Changing a minibinder against a PemK/MazF family toxin

The target is a type II toxin-antitoxin system PemK/MazF family toxin from Actinomycetota.

Target sequence: MASTDEIWLTDFGEPYPGEPAWHRPSLVIGPPDTFGLSFPFVVLLPMTTTSRGLSIHIEVEPSVDNGLDETSYVQCELIRSVNAQRLTHLLGSIETHLSVQVKEVVRTILGY

Starting binder: SIGKEKAKKMILLMEYILLAIEDLLEIAKKKLSKEKYEEYARRYEAYVAQFLVIHKKIKESRTEAQYLKRKDELKALHKEASKLAAEIARALQ

Predicted structure:
């Protein structure tokens, strides 16, 4: 079961406009582990390899720890809760300093 | 600084509203007349251009007053972009 800060290959299926599509990595940001490993939903942020030069997209360089193959960007505006069955393969975990940056952007977008 | 943090937050909110309008325009291209779509697209492009100018000025800012001025400019631009988003959404109903 997925935990916060893990990056998973995720099957989004067929998108509506503006939604992530098909298979791509996602960063899990919740719920907290106190919900238990059997909890059937995760809160995640899709990732893209397309650079838009936007502050709302957090750049992540590939590393042994995070398991990415290419420079990727966390699309913080696309926050969503999904059924955990959409997560297909664990790739790794995001670096702590990037996790902090992501959380700050998400907090701002949610109005906190 | 406080002003710098406030300006940074407005950059994120501007990017969010502009990305949202981009998505609305994708729908509008399919559902609205070419003329109406192009009018909305021109307004969107003007807001993007204004945002980029203000964003550059924030990178060049050094004083609290400069940051707060840019933050206020972004807040006003965000209000105009929000009106455009609402107009497109109503046209799509």
């Amino acid at each position: 079961m997925a935990s916060t800060d893990e990056i998973w290959l995720t099957d989004f299926g067929e998108p509506y406009p503006g939604e992530p599509a098909w298979h791509r990595p996602s960063l899990v940001i919740g719920p907290p582990d106190t919900f238990g490993l059997s909890f059937p939903f995760v809160v995640l942020l899709p990732m893209t390899t397309t650079s838009r030069g936007l502050s709302i997209h957090i750049e992540v360089e590939p590393s042994v720890d995070n398991g990415l193959d290419e420079t990727s960007y966390v699309q913080c505006e696309l926050i969503r809760s999904v059924n955990a069955q959409r997560l297909t393969h664990l790739l790794g975990s995001i670096e702590t300093h990037l996790s902090v940056q992501v959380k700050e952007v998400v907090r701002t977008i949610l109005g906190y | 600084s406080i002003g710098k943090e406030k300006a940074k937050k407005m950059i994120l909110l501007m990017e969010y509203i502009l990305l949202a309008i981009e998505d609305l325009l994708e729908i509008a291209k399919k559902k609205l007349s070419k003329e109406k779509y192009e009018e909305y697209a021109r307004r969107y492009e003007a807001y993007v251009a204004q945002f980029l100018v203000i964003h550059k000025k924030i990178k060049e800012s050094r004083t609290e007053a400069q940051y707060l001025k840019r933050k206020d400019e972004l807040k006003a631009l965000h209000k105009e972009a929000s009106k455009l988003a609402a107009e497109i959404a109503r046209a799509l109903q």

Every structure here, and every gain, loss or tie in binding, is computed rather than measured.

1. Q: The starting binder is our reference. In its first helix, K9 rests on target T108, and L19 on target L54 and E77. Is the K9M+L19I variant predicted to bind worse? A: Yes, far worse. No reliable complex emerges. Isoleucine branches closer to the backbone than leucine and may fit poorly, but K9M could share the blame.

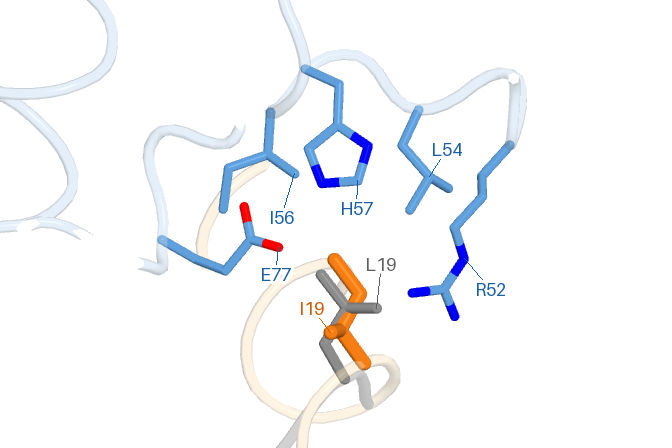
L19I near target L54, I56 and E77, with the old side chain gray, the new one orange and target residues blue. Each close-up shows one of several predicted models, with close polar atoms joined by dashes; the text follows the consensus of the predictions, so the two can differ.

2. Q: Binder L12 packs against target S55, I56, V105 and T108. Binder E15 lies against target L54, S55 and I56, hydrogen-bonding to the backbone of the last two. Does L12V+E15N improve predicted binding? A: No, it makes it much worse. The binder's placement becomes uncertain. Both side chains are shortened and may no longer reach their partners.

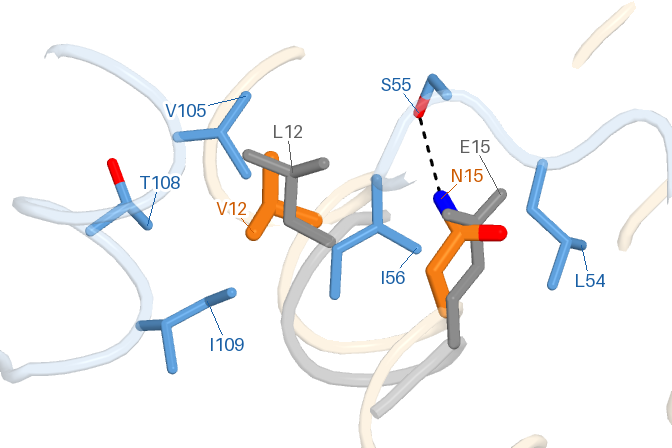
L12V+E15N near target L54, S55, I56, V105 and T108.

3. Q: Binder K9 meets target T108, while E15 grips the target's S55–I56 backbone. If I introduce K9I+E15M, does predicted binding go down? A: Yes, it drops sharply, leaving no dependable pose. Methionine has roughly glutamate's length but lacks its hydrogen-bonding oxygens, a plausible cause.

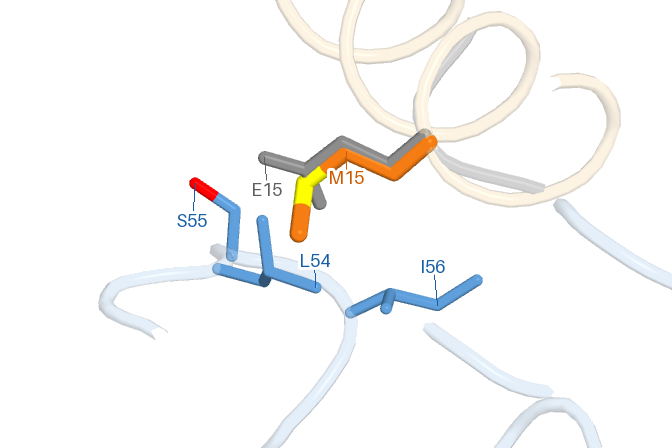
E15M, laid onto the reference pose, near target L54, S55 and I56.

4. Q: Binder E15 and L19 flank target L54, and E26 grazes target P17 and G18. Verdict on E15D+L19R+E26D? A: Strongly detrimental in the prediction, with no settled binding geometry. Aspartate at 15 keeps the charge but may fall short of the target backbone, while arginine at 19 puts a charge where leucine packed.

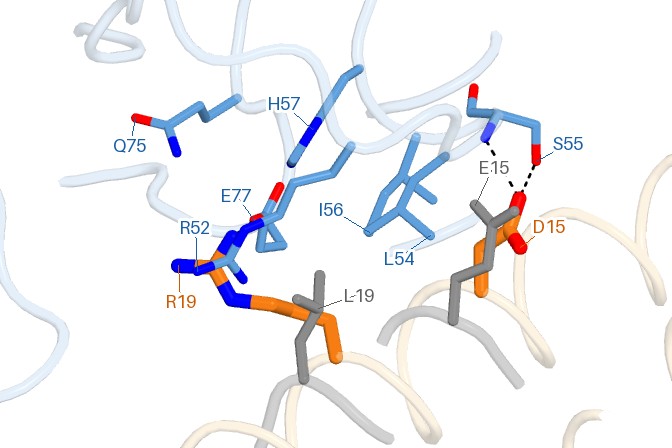
E15D+L19R near target L54, S55, I56 and E77.

5. Q: Binder L19 contacts target L54 and E77, and E22 forms a salt bridge with target R52. Should the L19F+E22T variant be expected to bind worse than the reference? A: Yes, far worse. The complex cannot be placed with confidence. Threonine cannot make the salt bridge and phenylalanine may crowd the site, so either could be responsible.

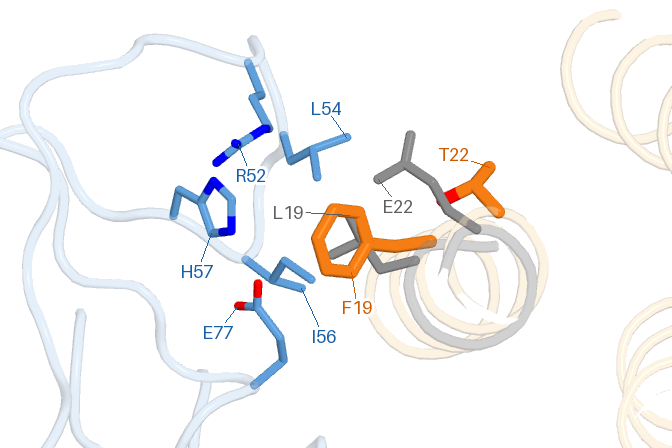
L19F+E22T near target R52, L54 and E77.

6. Q: Binder L19 sits on target L54 and E77, and E26 skims target P17 and G18. What is the predicted consequence of L19I+E26G? A: Decline. I19 keeps both partners, but G26 makes no lasting contact and binder I27 loses target P17. Glycine may loosen the helix there, or isoleucine may fit less well at 19.

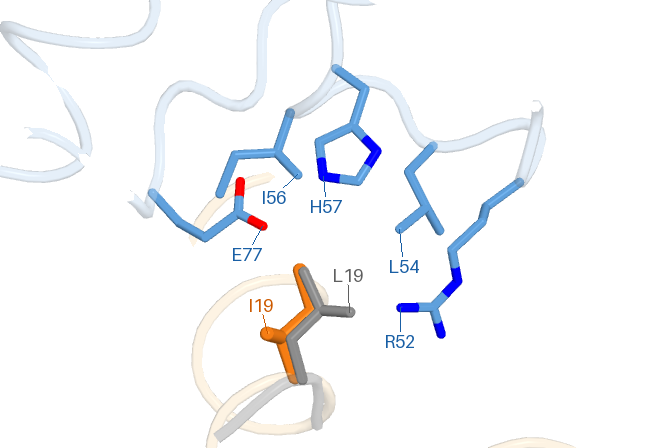
L19I near target L54 and E77.

7. Q: Binder K9 touches target T108, D23 touches target G18, and E26 brushes target P17 and G18. Is the K9N+D23N+E26R variant predicted to bind worse? A: No, about equally, and the reference stays. N9 still meets T108, while N23 and R26 have no stable partner. Lysine thus seems dispensable at 9, and the original contacts at 23 and 26 probably contribute little.

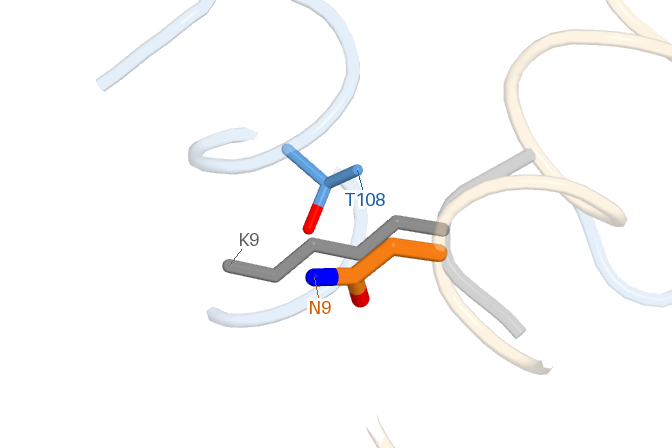
K9N beside target T108.

8. Q: Binder L12 contacts target S55, I56, V105 and T108; binder Y16 contacts target I56, E77 and I109; and I27 contacts target P17. Does L12I+Y16L+I27F improve predicted binding? A: No, it makes it worse, and the pose is doubtful. Reshaping 12 and removing the ring at 16 may disturb their shared packing around I56, though I27F could also matter.

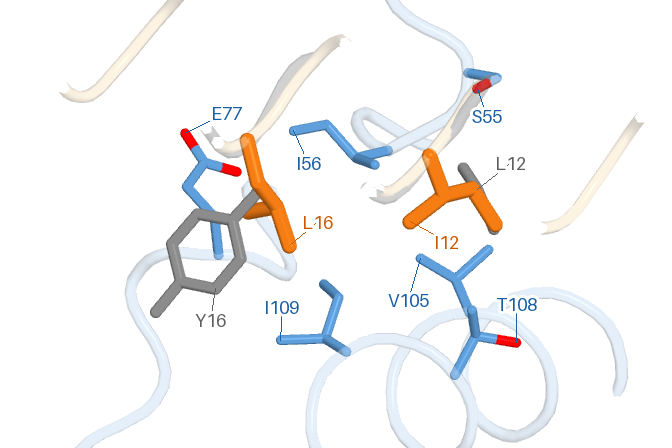
L12I+Y16L near target I56, E77, V105, T108 and I109.

9. Q: Binder D23 lies against target G18, and E26 only grazes target P17 and G18. If I introduce D23R+E26M, does predicted binding go down? A: No, it goes up, and this becomes the reference. R23 keeps G18 and also reaches target L78, while M26 still makes only glancing contact. Arginine's longer reach may explain the gain, as may shedding two negative charges near target E77.

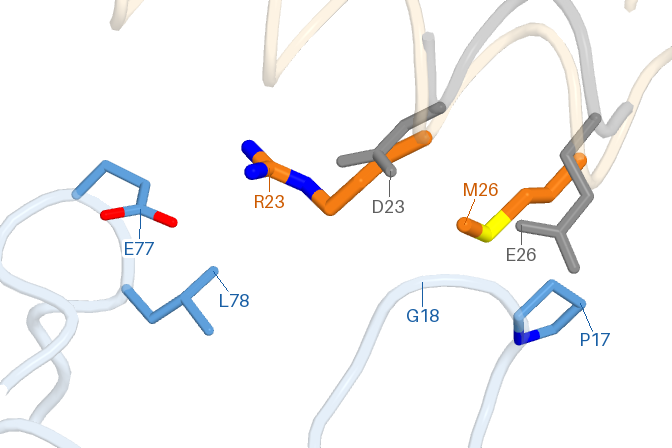
D23R+E26M near target P17, G18, E77 and L78.

10. Q: Binder E39, in the second helix, and E73, in the third, make no regular contact with the target. Verdict on E39D+E73Q? A: Predicted to be neutral, so neither is kept. The new residues also stay clear of the target, as fits mild changes away from the interface.

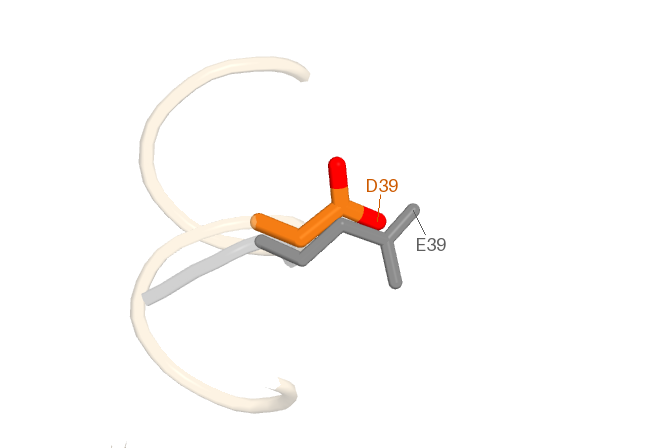
E39D, with no target residue close enough to be drawn.

11. Q: Binder E15 hydrogen-bonds to target S55 and I56, and L19 meets target L54 and E77. Should we expect E15I+L19W to bind worse than the reference? A: Yes, far worse. No trustworthy arrangement appears. Isoleucine's side chain cannot hydrogen-bond, and tryptophan may be too bulky for leucine's place.

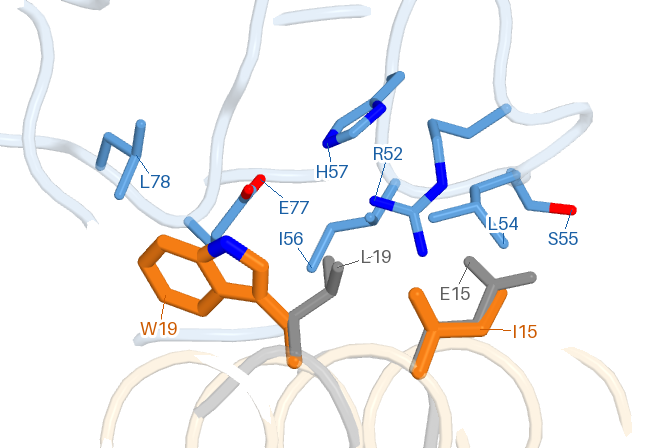
E15I+L19W, laid onto the reference pose, near target L54, S55, I56 and E77.

12. Q: Binder Y16 packs against target I56, E77 and I109, and L19 against target L54 and E77. What is the predicted effect of Y16F+L19I? A: Decline. Both positions keep their partners, so the contacts do not explain it. Tyrosine's hydroxyl may matter, but L19I also featured in the losses of variants 1 and 6, making leucine's shape a suspect.

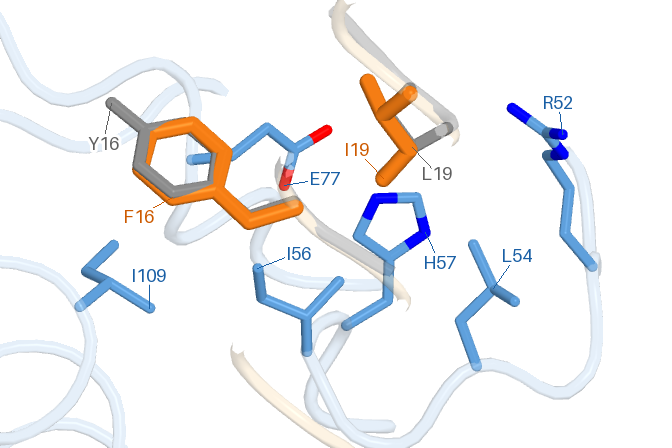
Y16F+L19I near target L54, I56, E77 and I109.

13. Q: Binder L12 nestles among target S55, I56, V105 and T108, beside E15 and its bonds to the target backbone. Is the L12F+E15Y variant predicted to bind worse? A: Yes, much worse, with no clear docking position. Two rings may overfill this spot, and tyrosine is unlikely to reproduce glutamate's hydrogen bonds.

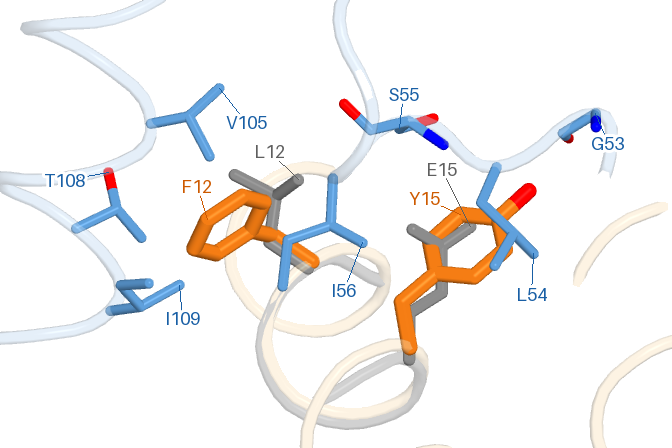
L12F+E15Y, laid onto the reference pose, near target S55, I56, V105 and T108.

14. Q: Binder K9 rests on target T108, I11 brushes target S55, and E15 bonds to target S55 and I56. Does K9M+I11H+E15S improve predicted binding? A: No, it makes it far worse. The binder finds no convincing placement. Serine can hydrogen-bond but is probably too short to stand in for E15; the other changes may add to the loss.

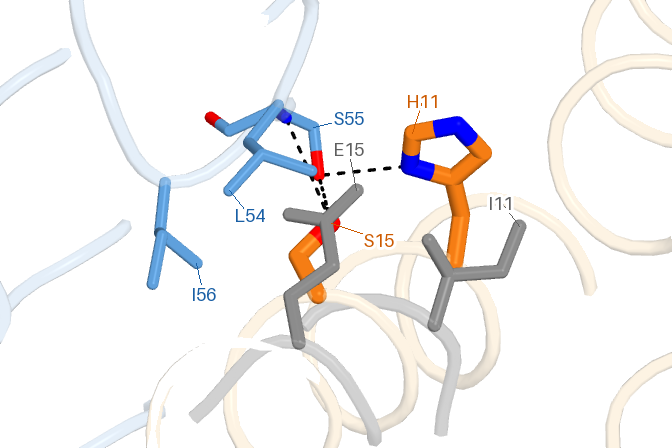
I11H+E15S near target L54, S55 and I56.

15. Q: Binder K9 contacts target T108, and E15 holds the target's L54–I56 loop. If I introduce K9T+E15N, does predicted binding go down? A: Yes, steeply, and the pose is unresolved. Position 9 accepted a small polar residue in variant 7, so the shorter, uncharged N15 is the likelier cause.

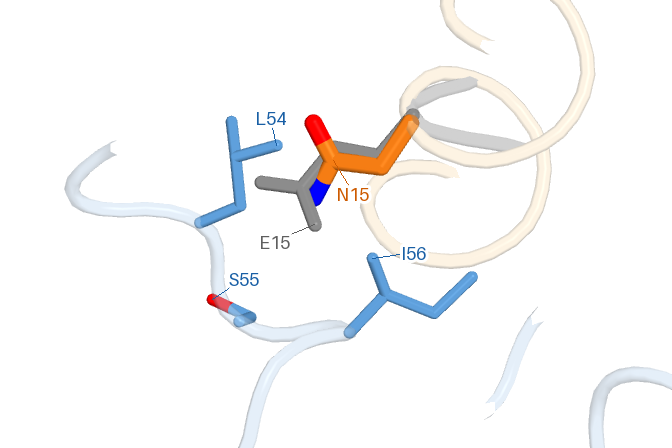
E15N, laid onto the reference pose, near target L54, S55 and I56.

16. Q: Binder I27 leans on target P17, while Y44 and F51, in the second helix, have no consistent target partner. Verdict on I27L+Y44H+F51Y? A: Predicted to be beneficial, and this becomes the reference. L27 keeps P17 and adds the target's Y16, while H44 and Y51 stay off the interface. Leucine may cover this loop better, although the other changes could help through the binder's fold.

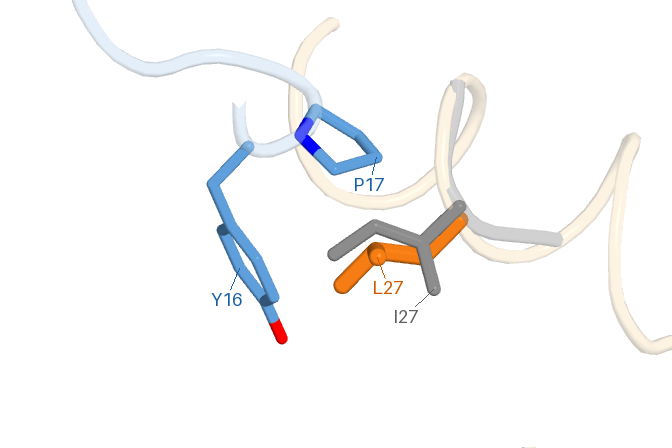
I27L beside target Y16 and P17.

17. Q: Binder L13 just reaches target T108 and I109, and K30 lies on target P17. Should L13F+K30I be expected to bind worse than the reference? A: No, it should bind better, and both changes are kept. F13 now packs against T108, and I30 retains P17. The larger ring may fill a gap, and a nonpolar side chain may suit proline better than lysine does; their separate effects are unknown.

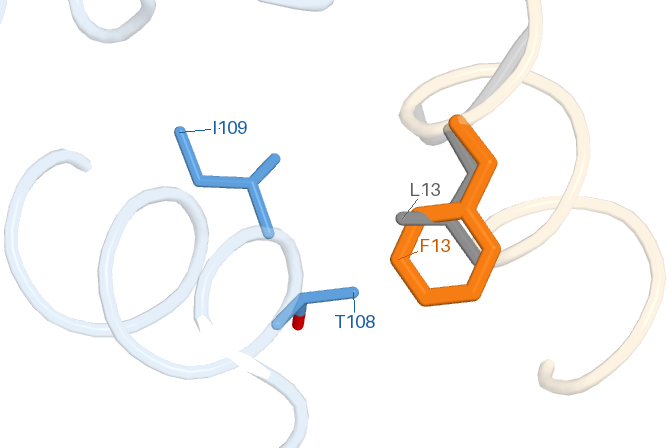
L13F near target T108 and I109.

Variant 17 is the best overall, predicted to bind far better than the start, with a confidently modelled interface. It carries L13F+D23R+E26M+I27L+K30I+Y44H+F51Y.

Final binder: SIGKEKAKKMILFMEYILLAIERLLMLAKIKLSKEKYEEYARRHEAYVAQYLVIHKKIKESRTEAQYLKRKDELKALHKEASKLAAEIARALQ

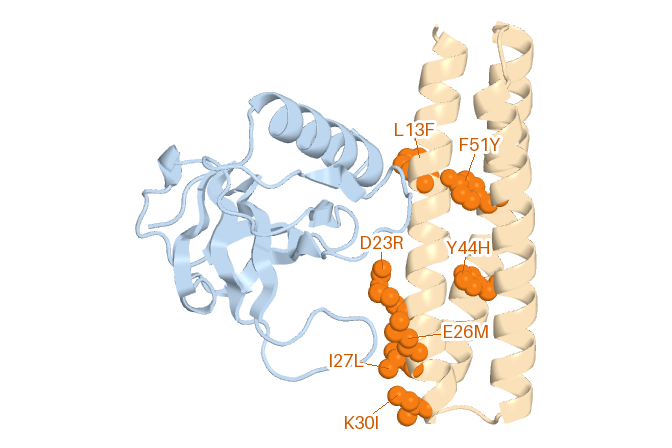
The final complex, with the target pale blue, the binder pale orange and side chains that differ from the start as orange spheres.

What does this target want? The predictions favor a binder whose first helix carries the interface. At its center they favor glutamate at 15 to hydrogen-bond to the target's S55–I56 backbone, leucine at 12 against target I56, V105 and T108, tyrosine at 16 against target I56 and E77, and leucine at 19 against target L54 and E77. Glutamate at 22 supplies the salt bridge to target R52.

Around that center, the predictions favor a long side chain, arginine, at 23 to reach target L78, and nonpolar ones at the edges: F13 on target T108, and M26, L27 and I30 on target P17. Position 9 tolerates asparagine as well as lysine.

The predictions argue against replacing E15, which always came with a large loss, and against changing size or branching at 12 and 19. Removing Y16's ring or hydroxyl, losing the charge at 22 and placing glycine at 26 also accompanied losses. No change was tested alone, so each of these preferences is an inference.